# Fitting a nanobody to a helical face of a DUF2508 protein

A helical surface poses an awkward chemical problem: most of its backbone hydrogen bonds are already satisfied, so a binder must work largely with side chains. On this bacterial DUF2508 domain-containing protein, greasy and aromatic groups lie among amides and charges, and covering one kind risks stripping water from the other.

Target sequence: MTEEARVFFLRKRRERAEDTERRALLEGLGQTRSLIAQAYAGFNAAKDPDLIESYVFEINALQARYSYLLRRVKELDGEAQAQPG

Starting nanobody: EVQLVESGGGLVKPGGSLRLSCAASGFTFSDYFLAWFRQAPGKEREFVSAIKIDGSTTYADSVKGRFTISRDNAKNSLYLQMNSLRAEDTAVYYCAAFRLGLGYDSGNGVLLYWGQGTLVTVSS

Numbering is sequential along each chain and follows no antibody scheme. All structures were computed, and each edit's effect was inferred from the predicted interface rather than measured. "The parent" means the best design at the time of a trial.

## Trial 1: F33W/L112H

Given F33W/L112H, the binder was predicted to bind worse. In the parent, Phe33 of CDR1 rested on target Phe43, while Leu112 of CDR3 lay against target Asn60 and hydrogen-bonded through its backbone to target Gln63. The variant could not be placed reliably, so no contacts explained the loss. The starting design remained the parent.

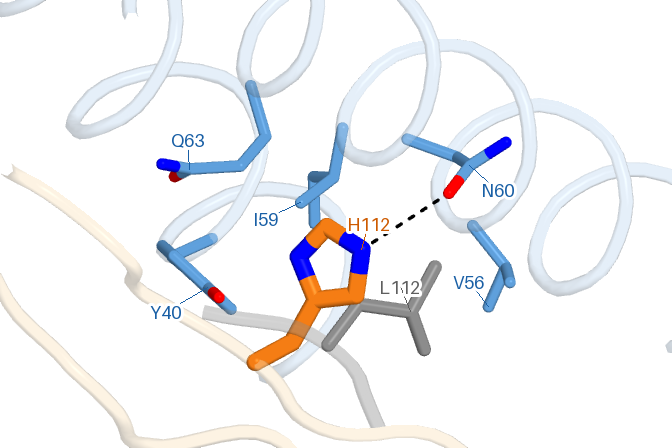
L112H, with the old side chain gray, the new one orange, and target Tyr40, Val56, Ile59, Asn60 and Gln63 blue. Here and below, any dashes link polar atoms that lie close in one sampled model; the text counts only contacts that most of the models share.

## Trial 2: F98V/G109L

F98V/G109L, both in CDR3, likely made a tighter binder. Val98 kept the contact with target Phe43 but gave up target Val56, which binder Leu112 picked up. Where Gly109 had no stable partner, Leu109 reached target Arg33, Ile36 and Tyr66, plausibly burying more nonpolar surface. The trial could not divide the credit, and both edits were carried forward.

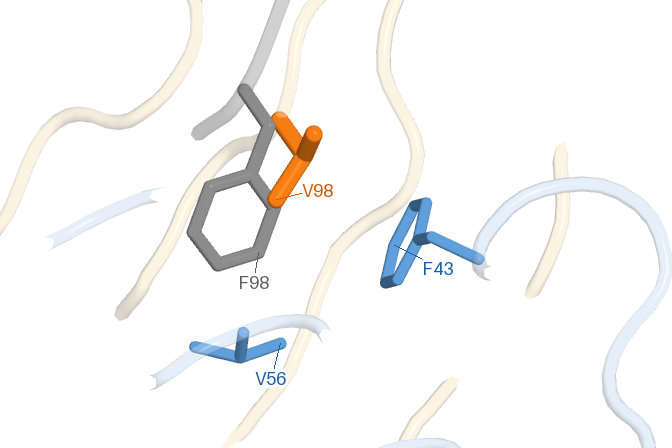
F98V beside target Phe43 and Val56.

## Trial 3: F33W/L112Y

Compared with the parent, F33W/L112Y produced far looser predicted binding and was dropped. Binder Phe33 had covered target Phe43 and Ile52, and Leu112 had sat against target Val56 and Asn60. The larger aromatics may have crowded either site, but there was no dependable model of the complex to show it.

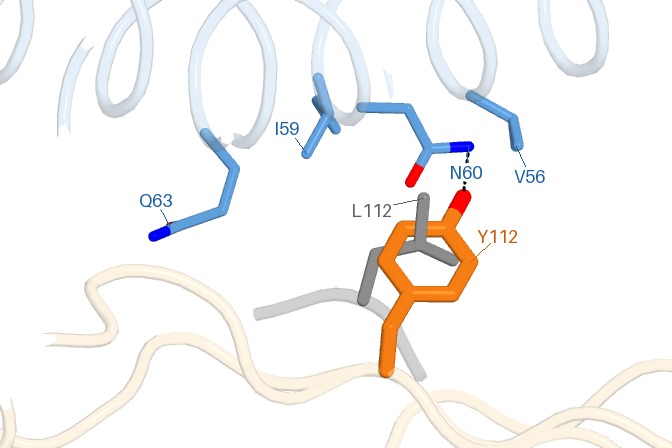
L112Y with target Val56, Ile59, Asn60 and Gln63.

## Trial 4: V110Y/L112T

The predicted binding call for V110Y/L112T, in CDR3, was a large loss. Binder Val110 had only grazed target Gln63, whereas Leu112 had supplied packing and a backbone hydrogen bond. Short, polar threonine might replace leucine poorly, though the variant's placement was uncertain and the tyrosine could also have been responsible. The parent stayed.

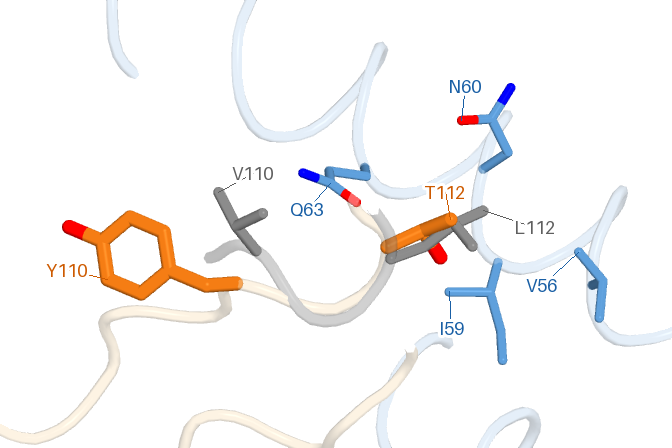
L112T and V110Y near target Val56, Ile59, Asn60 and Gln63.

## Trial 5: L100Q

With L100Q in CDR3, the binder was expected to bind better, and it became the parent. Leu100 had leaned on target Tyr40, while Gln100 only brushed it, so the contacts did not explain the gain. Perhaps an amide suited a partly exposed position better than a hydrocarbon did.

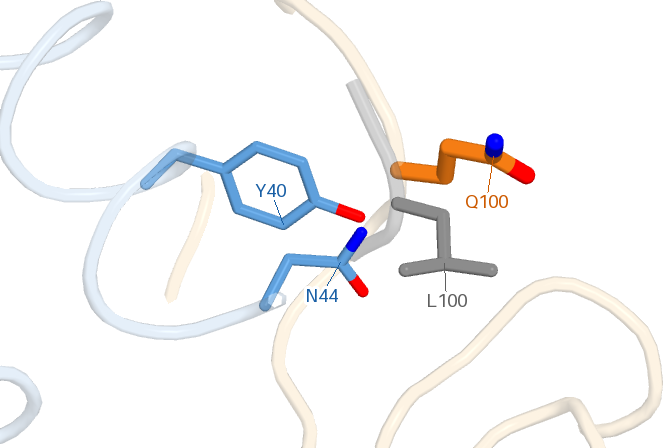
L100Q next to target Tyr40 and Asn44.

## Trial 6: V98F

V98F likely made the binder far looser than the parent. The restored ring reached target Val56 and kept Phe43, but lacked valine's contact with target Tyr40. Elsewhere, binder Phe33 shifted from target Ile52 toward Tyr40 and Asn44, and binder Asn108 lost its hydrogen bond to target Ser67. The bulk seemed to disturb the surrounding fit. This lone edit showed that valine was favored in this background, and Val98 was kept.

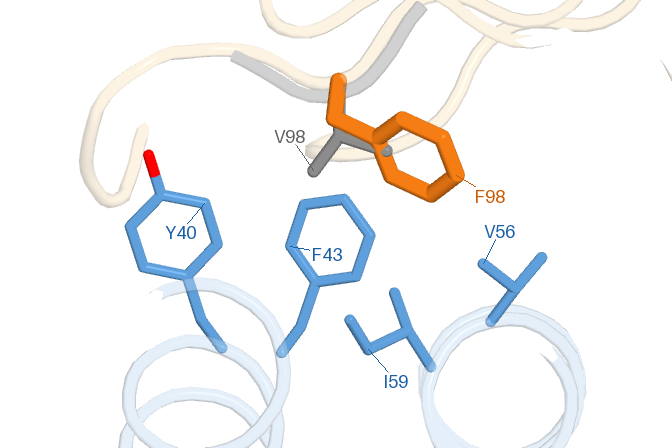
V98F among target Tyr40, Phe43, Val56 and Ile59.

## Trial 7: V110T

V110T produced looser computed binding than the parent and was set aside. Both side chains merely skimmed target Gln63, yet other CDR3 contacts vanished: Leu102 and Tyr104 left target Arg33, and Asn108 lost its hydrogen bond to target Ser67. Valine and threonine are similar in shape, so the added polarity may have changed how the loop settled.

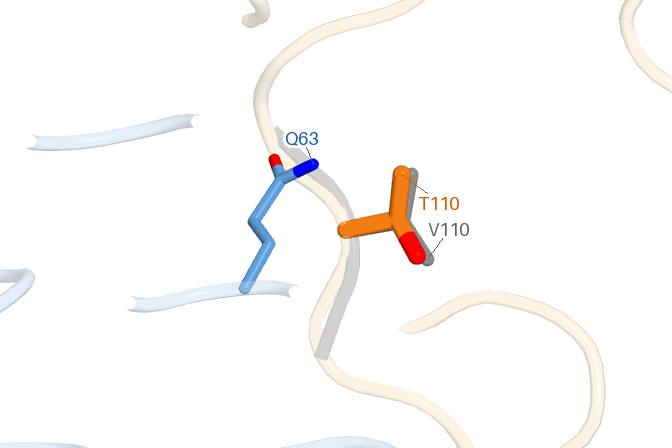
V110T alongside target Gln63.

## Trial 8: K52S/G107P

For K52S/G107P, the binding prediction was a loss. Lys52 in CDR2 had hydrogen-bonded to the backbone of target Asn44 and Ala46, while the much shorter serine made no lasting contact. In CDR3, Pro107 lost glycine's light touch on target Tyr66 and Leu70, and the loop shed interactions with target Arg33 and Ser67. Lost reach or a stiffened backbone could each have contributed, and neither edit was kept.

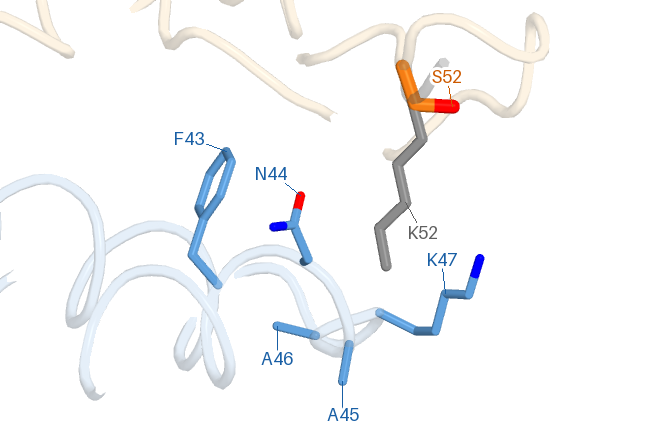
K52S with the target stretch from Phe43 to Lys47.

## Trial 9: F33Q/L102E

Once given F33Q/L102E, the binder was predicted to bind better. Phe33 had offered only packing, against target Phe43 and Ile52. Gln33 lay against target Tyr40 and Phe43 and hydrogen-bonded to Tyr40 and Asn44, whose polar groups suit an amide. In CDR3, Glu102 preserved leucine's packing against target Arg33 and added a salt bridge, although binder Tyr104 lost its hydrogen bond there. Binder Lys52 also gained a bond to the backbone of target Phe43. Either edit could have helped by adding polar pairing while retaining packing, and both entered the parent.

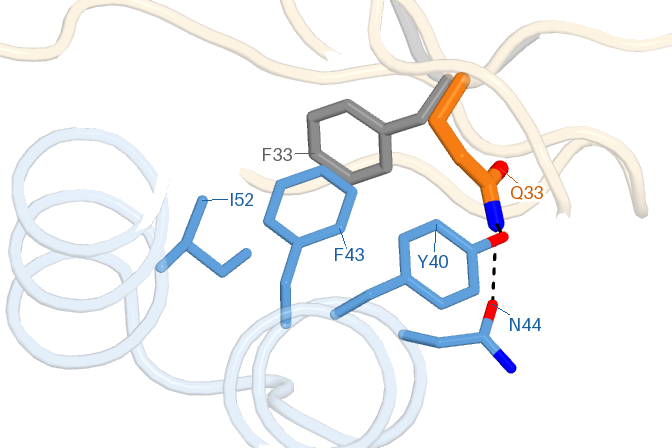
F33Q facing target Tyr40, Phe43, Asn44 and Ile52.

## Trial 10: Q33F/L111K

Q33F/L111K likely made a looser binder, leaving the parent unchanged. Phe33 still met target Phe43 but could not reproduce glutamine's hydrogen bonds. In CDR3, Leu111 had covered target Ile36 and Tyr40 and bonded through its backbone to target Gln63, whereas Lys111 hardly reached Gln63. Binder Val110 took over that packing, and the Glu102 salt bridge disappeared. A charge probably fitted this nonpolar patch badly, but both edits removed interactions.

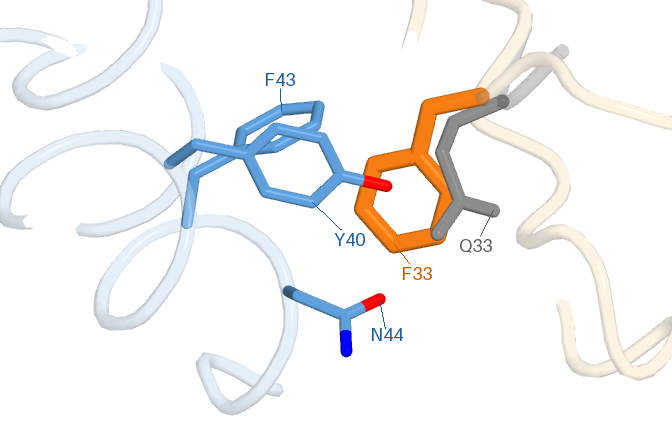
Q33F against target Tyr40, Phe43 and Asn44.

## Trial 11: K52T

On its own, K52T produced far looser modelled binding. Binder Lys52 had hydrogen-bonded to the backbone of target Phe43, Asn44 and Ala46, where a helix ends. Thr52 held no consistent contact, and binder Gln33 also lost its bond to target Tyr40. A helix's C-terminal end exposes carbonyl oxygens, and threonine presumably lacked the length and positive charge to cap them. Lys52 stayed.

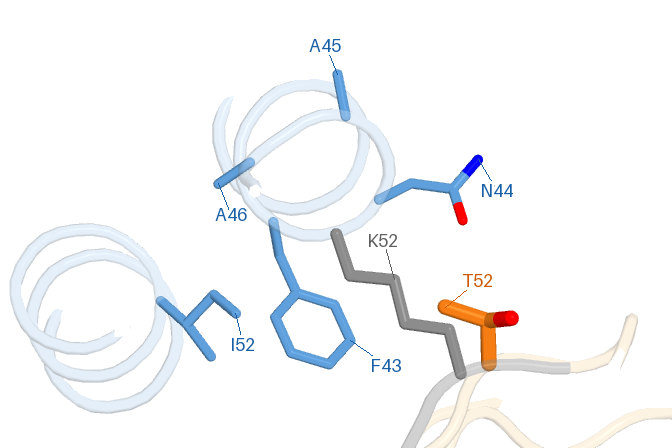
K52T near target Phe43, Asn44, Ala45, Ala46 and Ile52.

## Trial 12: S56W/Y59L

The computed binding call for S56W/Y59L, in CDR2, was essentially no change. Trp56 reached target Lys47, where serine had no regular contact, and binder position 59 stayed at the fringe of target Pro49. Some packing by binder Gln33, Lys52 and Thr58 was lost, possibly offsetting the new contact. The parent was retained.

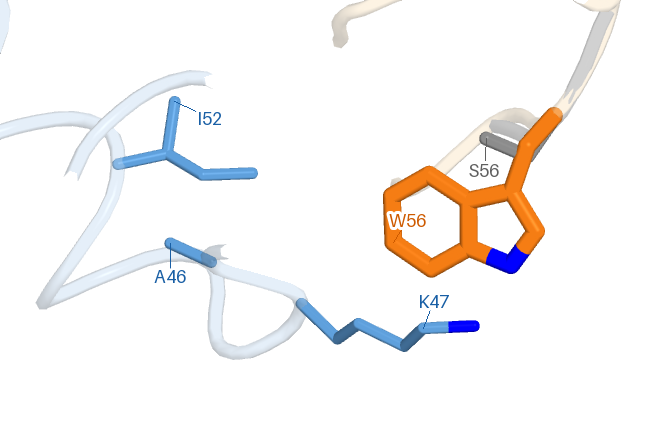
S56W beside target Ala46, Lys47 and Ile52.

## Trial 13: E102I/L112E

With E102I/L112E, the binder was expected to bind far worse, and the pair was discarded. No trustworthy arrangement of the complex emerged. Judging from the parent, isoleucine would forfeit the salt bridge to target Arg33, and glutamate would put a charge where Leu112 had nestled against target Val56, Ile59 and Asn60. Burying a carboxylate is usually costly, though its share here was not isolated.

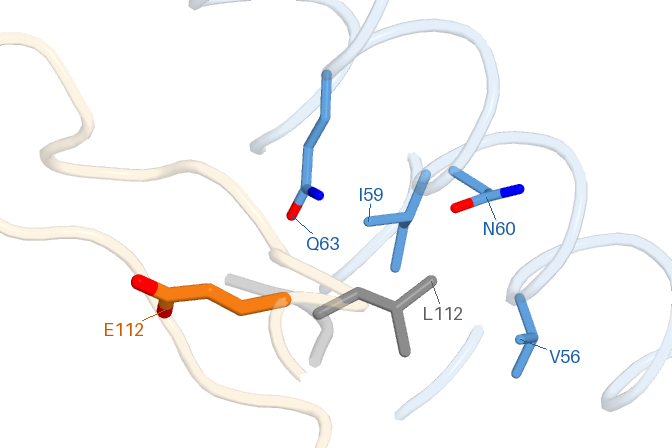
L112E laid onto the parent's pose, with target Val56, Ile59, Asn60 and Gln63.

## Trial 14: T58S/L109S

T58S/L109S likely left the binder looser than the parent. In CDR2, Ser58 traded threonine's packing against target Pro49 and Ile52 for a hydrogen bond to the backbone of target Lys47. Ser109 kept target Tyr66 but lost Arg33 and Ile36, and the binder's Glu102 salt bridge and Asn108 hydrogen bond went too. Reduced nonpolar coverage at either site could explain the result. Neither serine was carried forward.

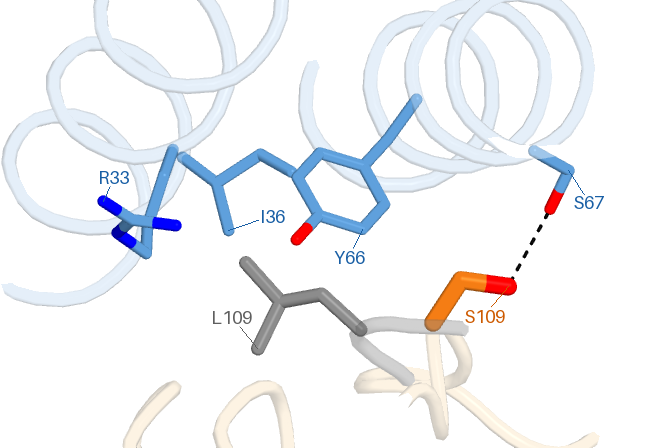
L109S with target Arg33, Ile36, Tyr66 and Ser67.

## Trial 15: T58Y/E102L

T58Y/E102L produced predicted binding roughly equivalent to that of the parent, which stayed. Tyr58 kept target Ile52 and exchanged Pro49 for Lys47. Leu102 lost the salt bridge but lay against target Arg33 and Ala37. Either that bridge was worth little, as is common for exposed ion pairs, or the tyrosine compensated.

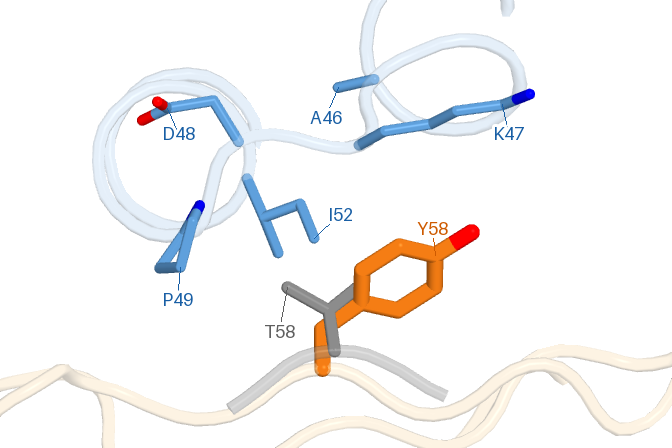
T58Y by target Ala46, Lys47, Asp48, Pro49 and Ile52.

## Trial 16: S56D

For S56D, the binding prediction was about no change, so the edit was not adopted. Unlike the unengaged serine, binder Asp56 formed a salt bridge with target Lys47. That lysine sits in a loop, where water may have satisfied both charges about equally well.

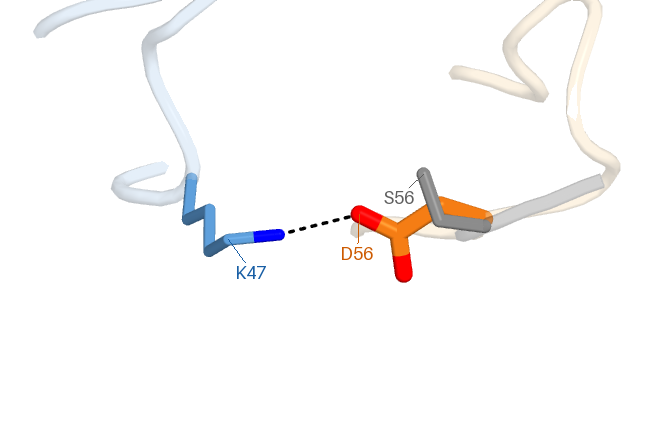
S56D opposite target Lys47.

## The resulting design

The best design overall was the one from trial 9, carrying F33Q/F98V/L100Q/L102E/G109L. It was predicted to bind far better than the start, with a confidently modelled interface.

Final sequence: EVQLVESGGGLVKPGGSLRLSCAASGFTFSDYQLAWFRQAPGKEREFVSAIKIDGSTTYADSVKGRFTISRDNAKNSLYLQMNSLRAEDTAVYYCAAVRQGEGYDSGNLVLLYWGQGTLVTVSS

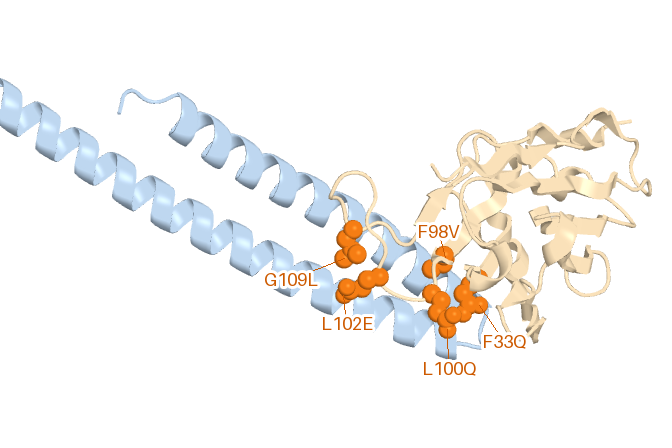
The whole final complex, with the target pale blue, the binder pale orange and side chains that differ from the start as orange spheres.

## What this target wants from a binder

The predictions favored a long, positive side chain at binder position 52, to meet the target backbone around Asn44, and compact valine over phenylalanine at 98. Single edits supported both, as they did glutamine at 100 and valine at 110.

Evidence from paired edits favored an amide at binder position 33, facing target Tyr40 and Asn44, and leucines at 109, 111 and 112, covering the target's Ile36, Tyr40, Val56, Ile59 and Tyr66. The binder's framework residues Phe37, Phe47 and Trp114 also carried modelled contacts but were never varied.

Binder positions 56, 58 and 102 looked more tolerant, and an extra salt bridge did not guarantee a predicted gain. The predictions argued against shortening Lys52, adding bulk at 98 or putting threonine at 110. They also disfavored every variant that replaced Leu109, Leu111 or Leu112 with a polar, charged or aromatic residue, though each of those carried another edit as well.